# A nanobody against 5-demethoxyubiquinone hydroxylase

The target is mitochondrial 5-demethoxyubiquinone hydroxylase, an enzyme of coenzyme Q biosynthesis. The site lies on its helices and mixes charged side chains with nonpolar ones. All structures and binding outcomes described here are computed, and none has been measured.

Target sequence: STSSAALPPYRTAIVHPIVRVDHAGELAADSIYAGQLAVLPKNHRFVPVVEEMRREEKRHLDEMERLVAKYGVRPTALAPICSVAGFLLGAGTALMGEKAAMACTIAVEEVIGQHYNDQIKQLLADNPDAHRELVEKLVEFRDDEMEHHDTGVRHEGLEAPFYDALKTVIQTGCKTAIWITQRI

Starting nanobody: EVQLQASGGGFVQPGGSLRLSCAASGAILTIYVMGWFRQAPGKEREFVSAIGWRSPHKHYYADSVKGRFTISRDNSKNTVYLQMNSLRAEDTATYYCAWDDFYGDGEEFEYWGQGTQVTVSS

Predicted structure:
Amino acid sequence: STSSAALPPYRTAIVHPIVRVDHAGELAADSIYAGQLAVLPKNHRFVPVVEEMRREEKRHLDEMERLVAKYGVRPTALAPICSVAGFLLGAGTALMGEKAAMACTIAVEEVIGQHYNDQIKQLLADNPDAHRELVEKLVEFRDDEMEHHDTGVRHEGLEAPFYDALKTVIQTGCKTAIWITQRI
Amino acid sequence: EVQLQASGGGFVQPGGSLRLSCAASGAILTIYVMGWFRQAPGKEREFVSAIGWRSPHKHYYADSVKGRFTISRDNSKNTVYLQMNSLRAEDTATYYCAWDDFYGDGEEFEYWGQGTQVTVSS
Repeated sequence: STSSAALPPYRTAIVHPIVRVDHAGELAADSIYAGQLAVLPKNHRFVPVVEEMRREEKRHLDEMERLVAKYGVRPTALAPICSVAGFLLGAGTALMGEKAAMACTIAVEEVIGQHYNDQIKQLLADNPDAHRELVEKLVEFRDDEMEHHDTGVRHEGLEAPFYDALKTVIQTGCKTAIWITQRI
Repeated sequence: EVQLQASGGGFVQPGGSLRLSCAASGAILTIYVMGWFRQAPGKEREFVSAIGWRSPHKHYYADSVKGRFTISRDNSKNTVYLQMNSLRAEDTATYYCAWDDFYGDGEEFEYWGQGTQVTVSS
């Protein structure tokens, strides 16, 4: 019942790093929101917002785990570190205040959205028909992550103290982690 | 590859209305945002309006056109519309449809279609 063509070796070299990085990214995203929720008071007005974003990241993670299995991808060796780092980032920014927690979301989702775009373009340049399912999932995820970005903006994330510095640090870290997980 | 076809320009008197259309075809999965820019002779092109391709509730307008222009997208078509009402002489320009695969604050769109002329004159 499988009509899937076997991927040629060079297409596998494109697909595996993409799925590996995105799987690690969804693990980290879930952990970021878990860290924020661990710090925010239970009655805080942002808690339902963060819980909804986390539910969506859990759905993304479930889908990435399916794709890991489908393509036979080795998860990154850095997966436990990504989860711990994500949790500490989420908790740390929430300890700085609810606006800093939203700034964290804005900064992370901006990098992740652009990263998904880069991956979509890479897959379409390689073979749009062979990668249709993966491209469609990444487009869905990109749009969802940019909605999370906009949610952070609507919830005062741009008003965080030291916003520009916080954004720079977080985005540099995200880009570095992506670069490493593409390789390990 | 995404291809854009802009249409709907023309001549109109002040106070009149025009509706511009921009149809997208090809590799449209990469489109995140689509919009309109305009350029009058001898001037820098300027942003007019933009809309999220799969998120039409996300729409943006330049201050100079707020309340007069409305951007929309038909979900059943790969087409974005710009309804221009209460047109003024200063709205005379070549209008360009453009798209981008990402939209951050202050970024211009990377990809452009052919222009369509709008002339507002008595």

Residues are numbered sequentially along each chain, not by an antibody scheme. In the starting complex, the nanobody's CDR1 loop meets target Arg142, CDR2 faces target Asp143, Glu147 and Asp150, and CDR3 reaches from target Glu110 to Lys121. Each step swaps nanobody residues in the template, the best design so far, and is judged against it.

## Step 1: Arg54Asn, Ser55Asn, Gly104Leu, Glu110Lys

This variant is predicted to bind more tightly. In CDR2, Arg54 touched target Val139 and formed a salt bridge with Asp143, close to the like charge of Arg142. Asn54 hydrogen-bonds to Asp143 instead, while position 55 stays unengaged. In CDR3, Leu104 rests against target Glu110 and His149, where glycine made no lasting contact, and the nanobody's Lys110 grazes target Gln114. The added packing may help, though no swap is isolated. All four enter the template.

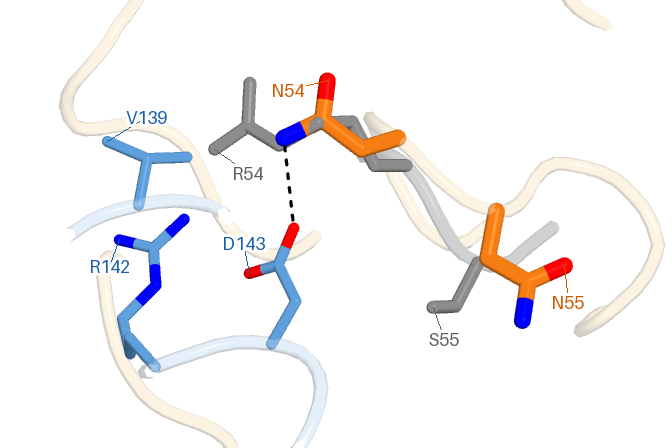
Arg54Asn and Ser55Asn near target Val139, Arg142 and Asp143, with old side chains gray, new ones orange and target residues blue. The close-ups each come from a single predicted structure, whose polar contacts are dashed; the text goes by what most predictions agree on, which may be fewer bonds.

## Step 2: Asn54Arg, Phe102Gly, Asp105Gly

Predicted affinity is far lower, and no reliable pose emerges. In the template, CDR3's Phe102 lies against target Glu110, Gly113, Gln114 and Met146. Glycine cannot fill that space, which may matter more than replacing Asn54 or the unengaged Asp105.

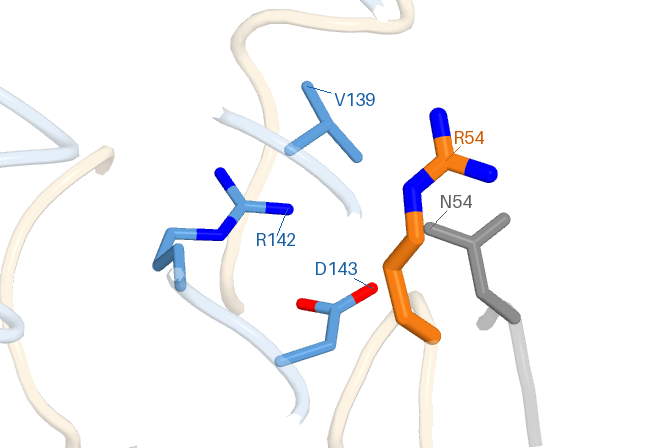
Asn54Arg beside target Val139, Arg142 and Asp143.

## Step 3: Asp101Leu

The result is a large predicted loss, with the binder's placement uncertain. CDR3's Asp101 packs against target Asn117, hydrogen-bonds to it through backbone, and forms a salt bridge with Lys121. Leucine is similar in size but uncharged, so the lost ion pair is a likely cause.

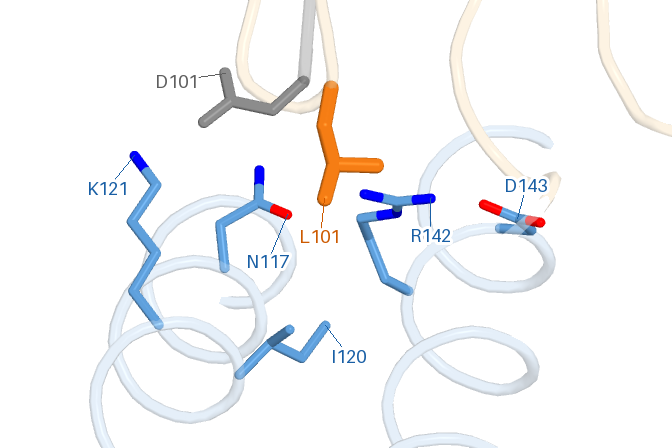
Asp101Leu laid onto the template's pose, near target Asn117, Lys121 and Arg142.

## Step 4: Met34Ile, His57Asn, Lys58Val, Phe102Gly

This design scores far below the template in predicted binding. Its pose shifts, Val58 in CDR2 loses lysine's salt bridges to target Glu147 and Asp150, and Gly102 only brushes Met146. Positions 34 and 57 have no stable target contact before or after, so suspicion falls on the missing charge and packing.

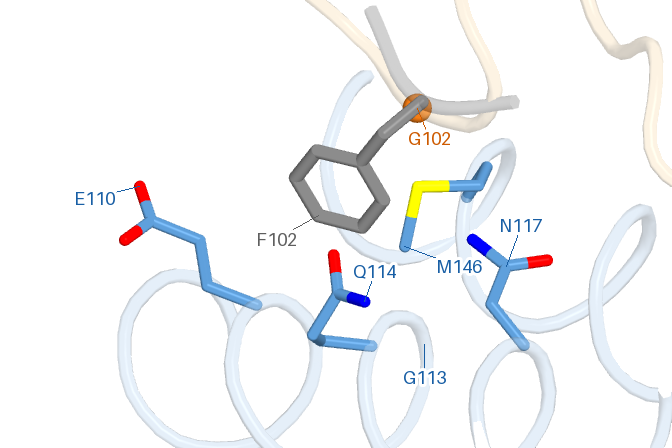
Phe102Gly beside target Glu110, Gly113, Gln114 and Met146.

## Step 5: Asn54Gln, Asp101Lys, Leu104Phe

Predicted binding is sharply reduced, and the complex cannot be modelled with confidence. Lys101 would put a positive charge where aspartate paired with target Lys121, a plausible source of repulsion. Longer Gln54 and bulkier Phe104 could also disturb the contacts with target Asp143 and His149.

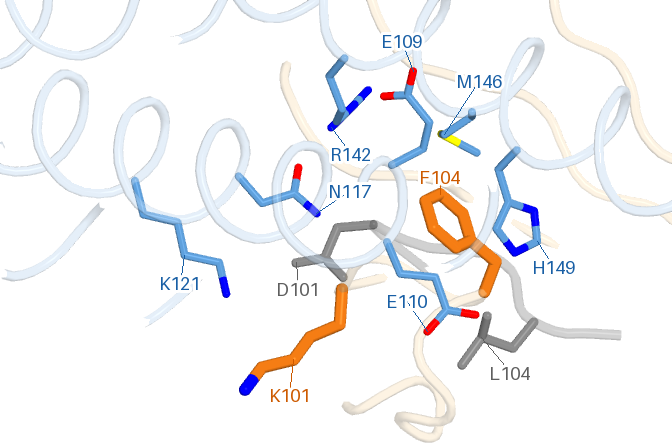
Asp101Lys and Leu104Phe near target Glu110, Asn117, Lys121 and His149.

## Step 6: Tyr103Glu

The variant is predicted to bind much more weakly. CDR3's Tyr103 only skimmed target Met146, and glutamate finds no steady partner. Elsewhere, Phe102 gains contact with target Asn117 and Arg142, and Leu104 with Met146. However, CDR1's Thr30 and Ile31 lose their backbone hydrogen bonds to Arg142, and Tyr32 leaves Met146. Tyr103 may therefore help arrange the loops.

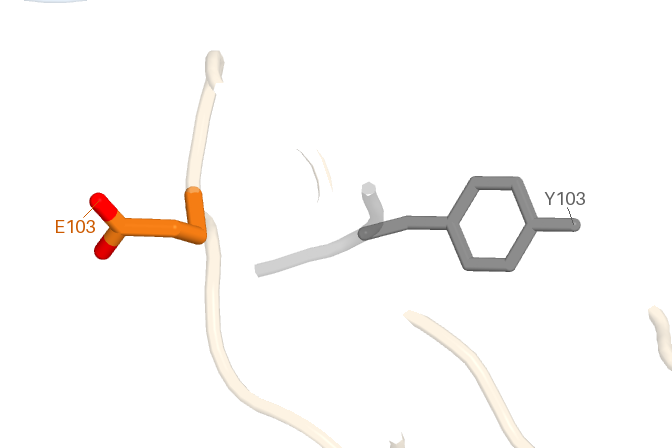
Tyr103Glu with the old binder laid onto the new pose, and no target residue close enough to draw.

## Step 7: Thr30Val, Lys58Tyr, Phe102Ser

A large predicted loss follows, without a dependable pose. Thr30's hydrogen bond to target Arg142 involves backbone, so valine might retain it. More probable culprits are Tyr58, which cannot form salt bridges with target Glu147 and Asp150, and small, polar Ser102.

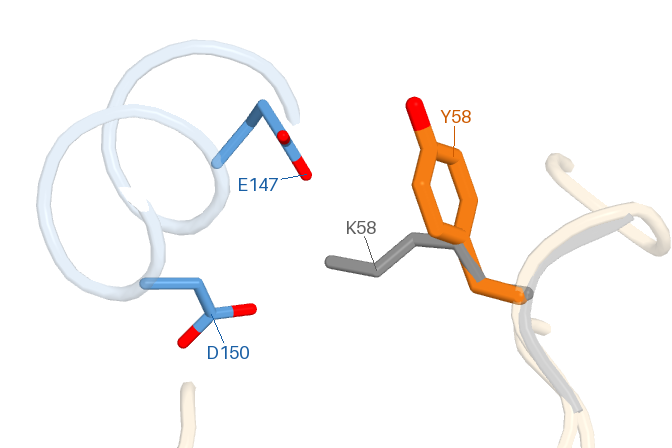
Lys58Tyr laid onto the template's pose, beside target Glu147 and Asp150.

## Step 8: Met34Ile

Predicted binding is improved. Neither side chain at this CDR1 position holds a contact with the target, so contacts do not explain the gain. Branched isoleucine may support the loop from within. Ile34 joins the template, and the loss in step 4 probably came from the accompanying swaps.

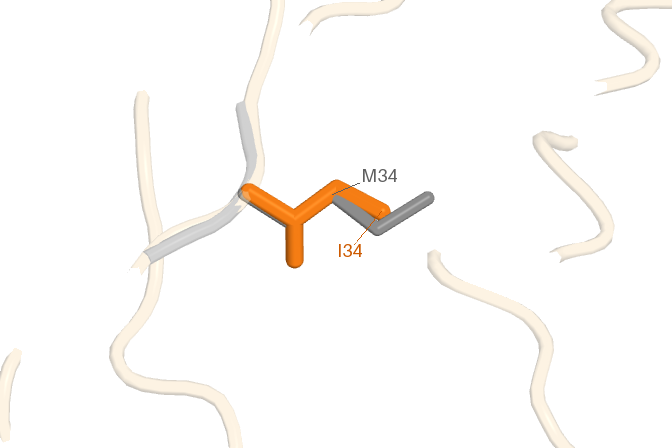
Met34Ile, with no target residue close enough to draw.

## Step 9: Phe102Ile, Tyr103Arg, Glu107Gly

Predicted affinity is lower. Ile102 keeps phenylalanine's packing against target Gly113, Gln114 and Met146, but not Glu110. Position 103 trades a glancing contact with target Met146 for one with His149, and position 107 remains unengaged. Given step 6, replacing Tyr103 is a reasonable but unproven explanation.

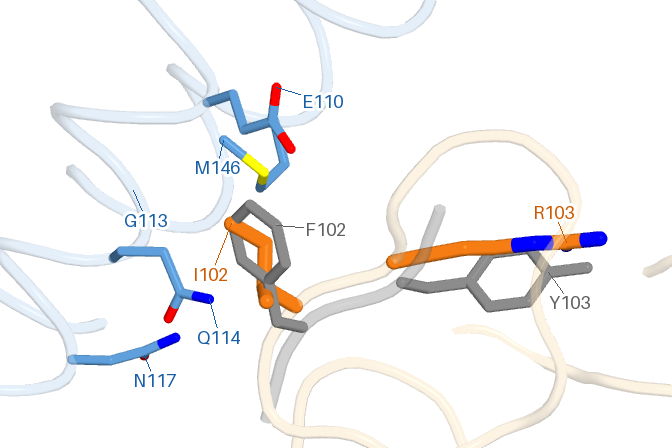
Phe102Ile and Tyr103Arg near target Glu110, Gly113, Gln114 and Met146.

## Step 10: Tyr32Trp, Asp101Phe, Phe102Arg, Leu104Glu

Modelled binding falls far below the template's. In a shifted pose, Trp32 keeps target Asp143 and Met146 but loses Arg142. Phe101 touches Gln114 and gives up Asn117 and Lys121. Arg102 exchanges its packing for a salt bridge with target Glu110, while Glu104 brings a like charge to that same residue. The new ion pair apparently cannot repay these costs.

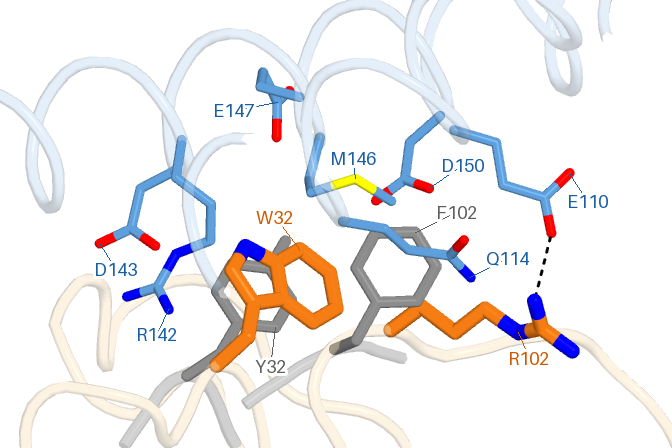
Phe102Arg and Tyr32Trp near target Glu110, Arg142, Asp143 and Met146.

## Step 11: Asn54Arg, Phe102Ile, Asp105Gly

Here there is a predicted gain. Arg54 restores the salt bridge with target Asp143, despite nearby Arg142. Ile102 packs against Gly113, Gln114 and Met146, leaving Glu110, and position 105 stays unengaged. Elsewhere, nanobody Leu29 now meets target Val139, and Tyr111 hydrogen-bonds to Lys121.

The variant in step 2 differed only in having Gly102 and Met34, which suggests that nonpolar bulk at 102 matters. No swap earns sole credit, and all three enter the template.

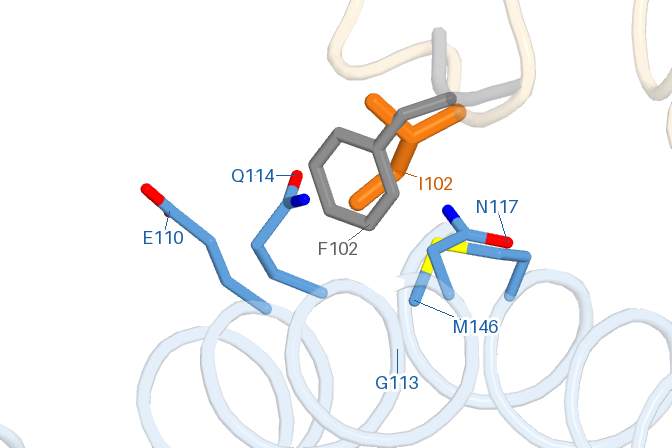
Phe102Ile beside target Glu110, Gly113, Gln114 and Met146.

## Step 12: Leu29Ala, Tyr32Lys, Lys58Arg, Tyr111Arg

Predicted binding drops steeply, and no trustworthy pose is found. Ala29 shortens the side chain that covered target Val135 and Val139. Lys32 and Arg111 would bring positive charge toward target Arg142 and Lys121, where tyrosines sat. Arg58 conserves the charge facing Glu147 and Asp150, but its own effect cannot be separated.

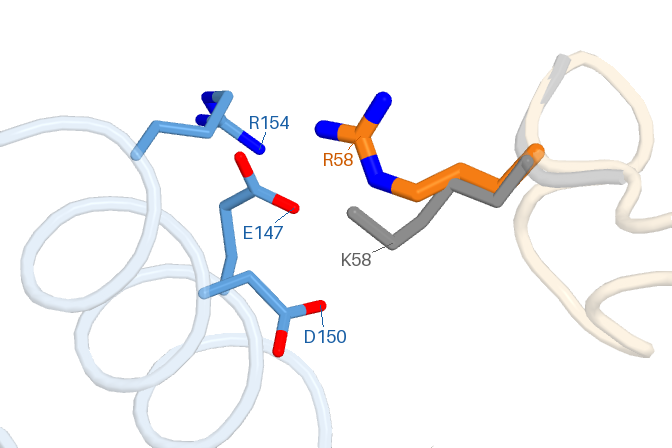
Lys58Arg laid onto the template's pose, near target Glu147, Asp150 and Arg154.

## Step 13: Ile34Met, Asn55Ser, Lys58Tyr, Ile102Phe

Much weaker binding is predicted. Tyr58 packs against and hydrogen-bonds to target Asp150, but lysine's salt bridges are gone. Phe102 regains target Glu110, while positions 34 and 55 stay unengaged. Losing the charge at 58 and undoing step 8 may both contribute.

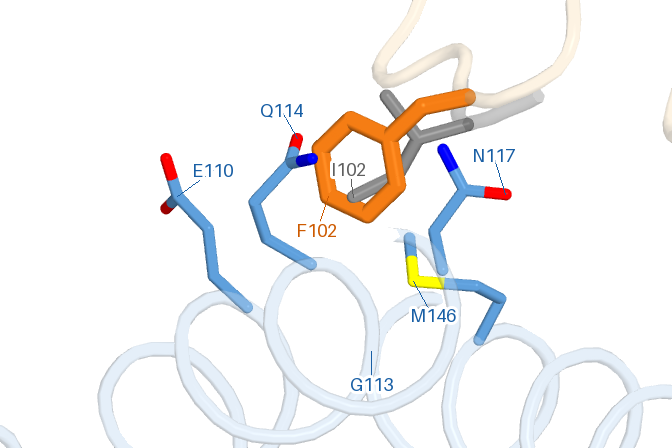
Ile102Phe near target Glu110, Gly113, Gln114 and Met146.

## Step 14: Tyr32Phe

Predicted affinity is far lower, and the pose becomes uncertain. Tyr32 lies against target Arg142, Asp143 and Met146, and the swap removes only its hydroxyl. That group may suit the charged surroundings, although the packing contacts alone do not explain so large an effect.

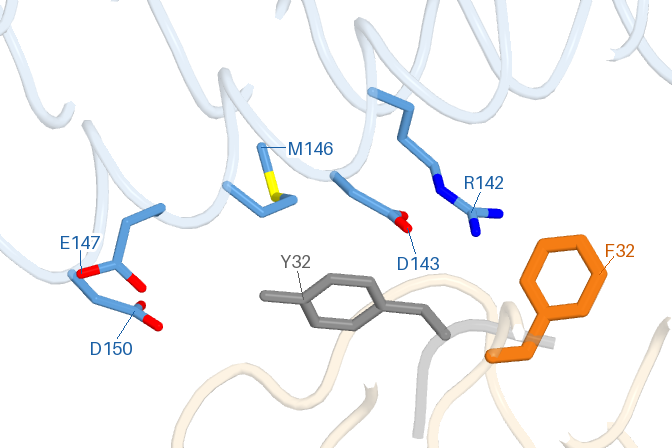
Tyr32Phe laid onto the template's pose, near target Arg142, Asp143 and Met146.

## Step 15: Val33Ala, Ile102Phe, Leu104Gly

This variant shows a large predicted loss. Gly104 gives up leucine's packing against target Glu110 and His149. Phe102 reaches Glu110 but leaves Gly113, and position 33 remains unengaged. Nanobody Arg54 gains target Val139 as Leu29 loses it, and Tyr111's hydrogen bond to target Lys121 disappears. Removing Leu104 is a plausible cause, though it is not tested alone.

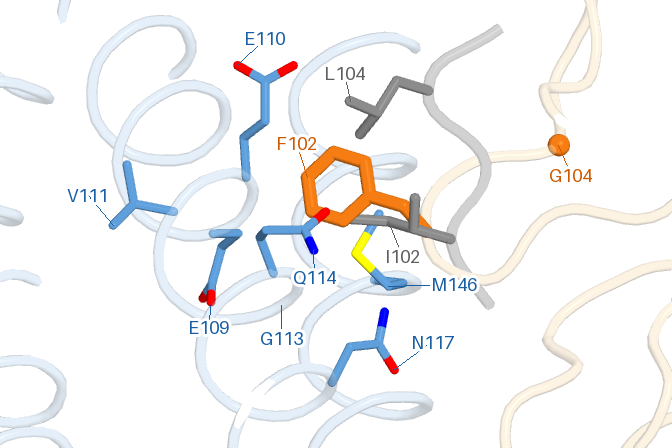
Ile102Phe and Leu104Gly near target Glu110, Gly113, Gln114 and Met146.

## What the target asks of a binder

The best design is the template from step 11, carrying Met34Ile, Ser55Asn, Phe102Ile, Gly104Leu, Asp105Gly and Glu110Lys. It is predicted to bind far more tightly than the starting nanobody, with a confidently modelled interface.

Final nanobody: EVQLQASGGGFVQPGGSLRLSCAASGAILTIYVIGWFRQAPGKEREFVSAIGWRNPHKHYYADSVKGRFTISRDNSKNTVYLQMNSLRAEDTATYYCAWDDIYLGGEEFKYWGQGTQVTVSS

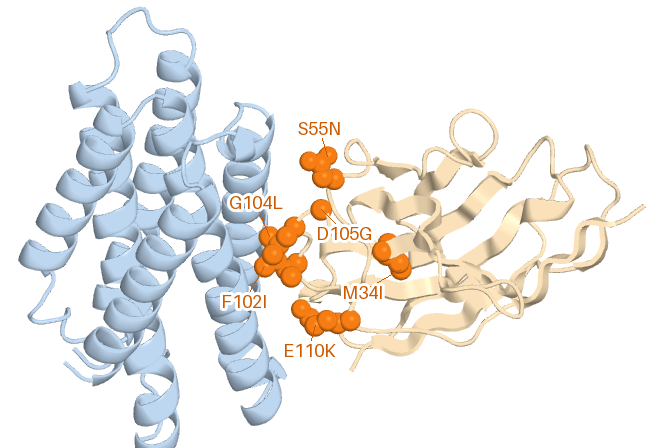
The final complex, with the target pale blue, the binder pale orange and side chains that differ from the start as orange spheres.

The predictions favor matched charges around nonpolar packing. Nanobody Asp101 pairs with target Lys121, Lys58 with Glu147 and Asp150, and position 54 offers arginine or asparagine to Asp143. Position 102 suits isoleucine or phenylalanine against target Gly113, Gln114 and Met146, with Leu104 alongside at Glu110 and His149.

In CDR1, the modelled interface has Leu29 covering target Val135 and Val139, backbone hydrogen bonds linking Thr30 and Ile31 to Arg142, and Tyr32 against Arg142, Asp143 and Met146. In CDR3, Tyr111 hydrogen-bonds to target Lys121. Nanobody Ile34 and Tyr103 are favored despite little or no direct contact.

Single swaps argue most clearly against removing the hydroxyl of Tyr32, making 101 nonpolar or making 103 acidic. With less certainty, the combined swaps disfavor a neutral residue at 58, a small or charged one at 102, and replacement of Leu104.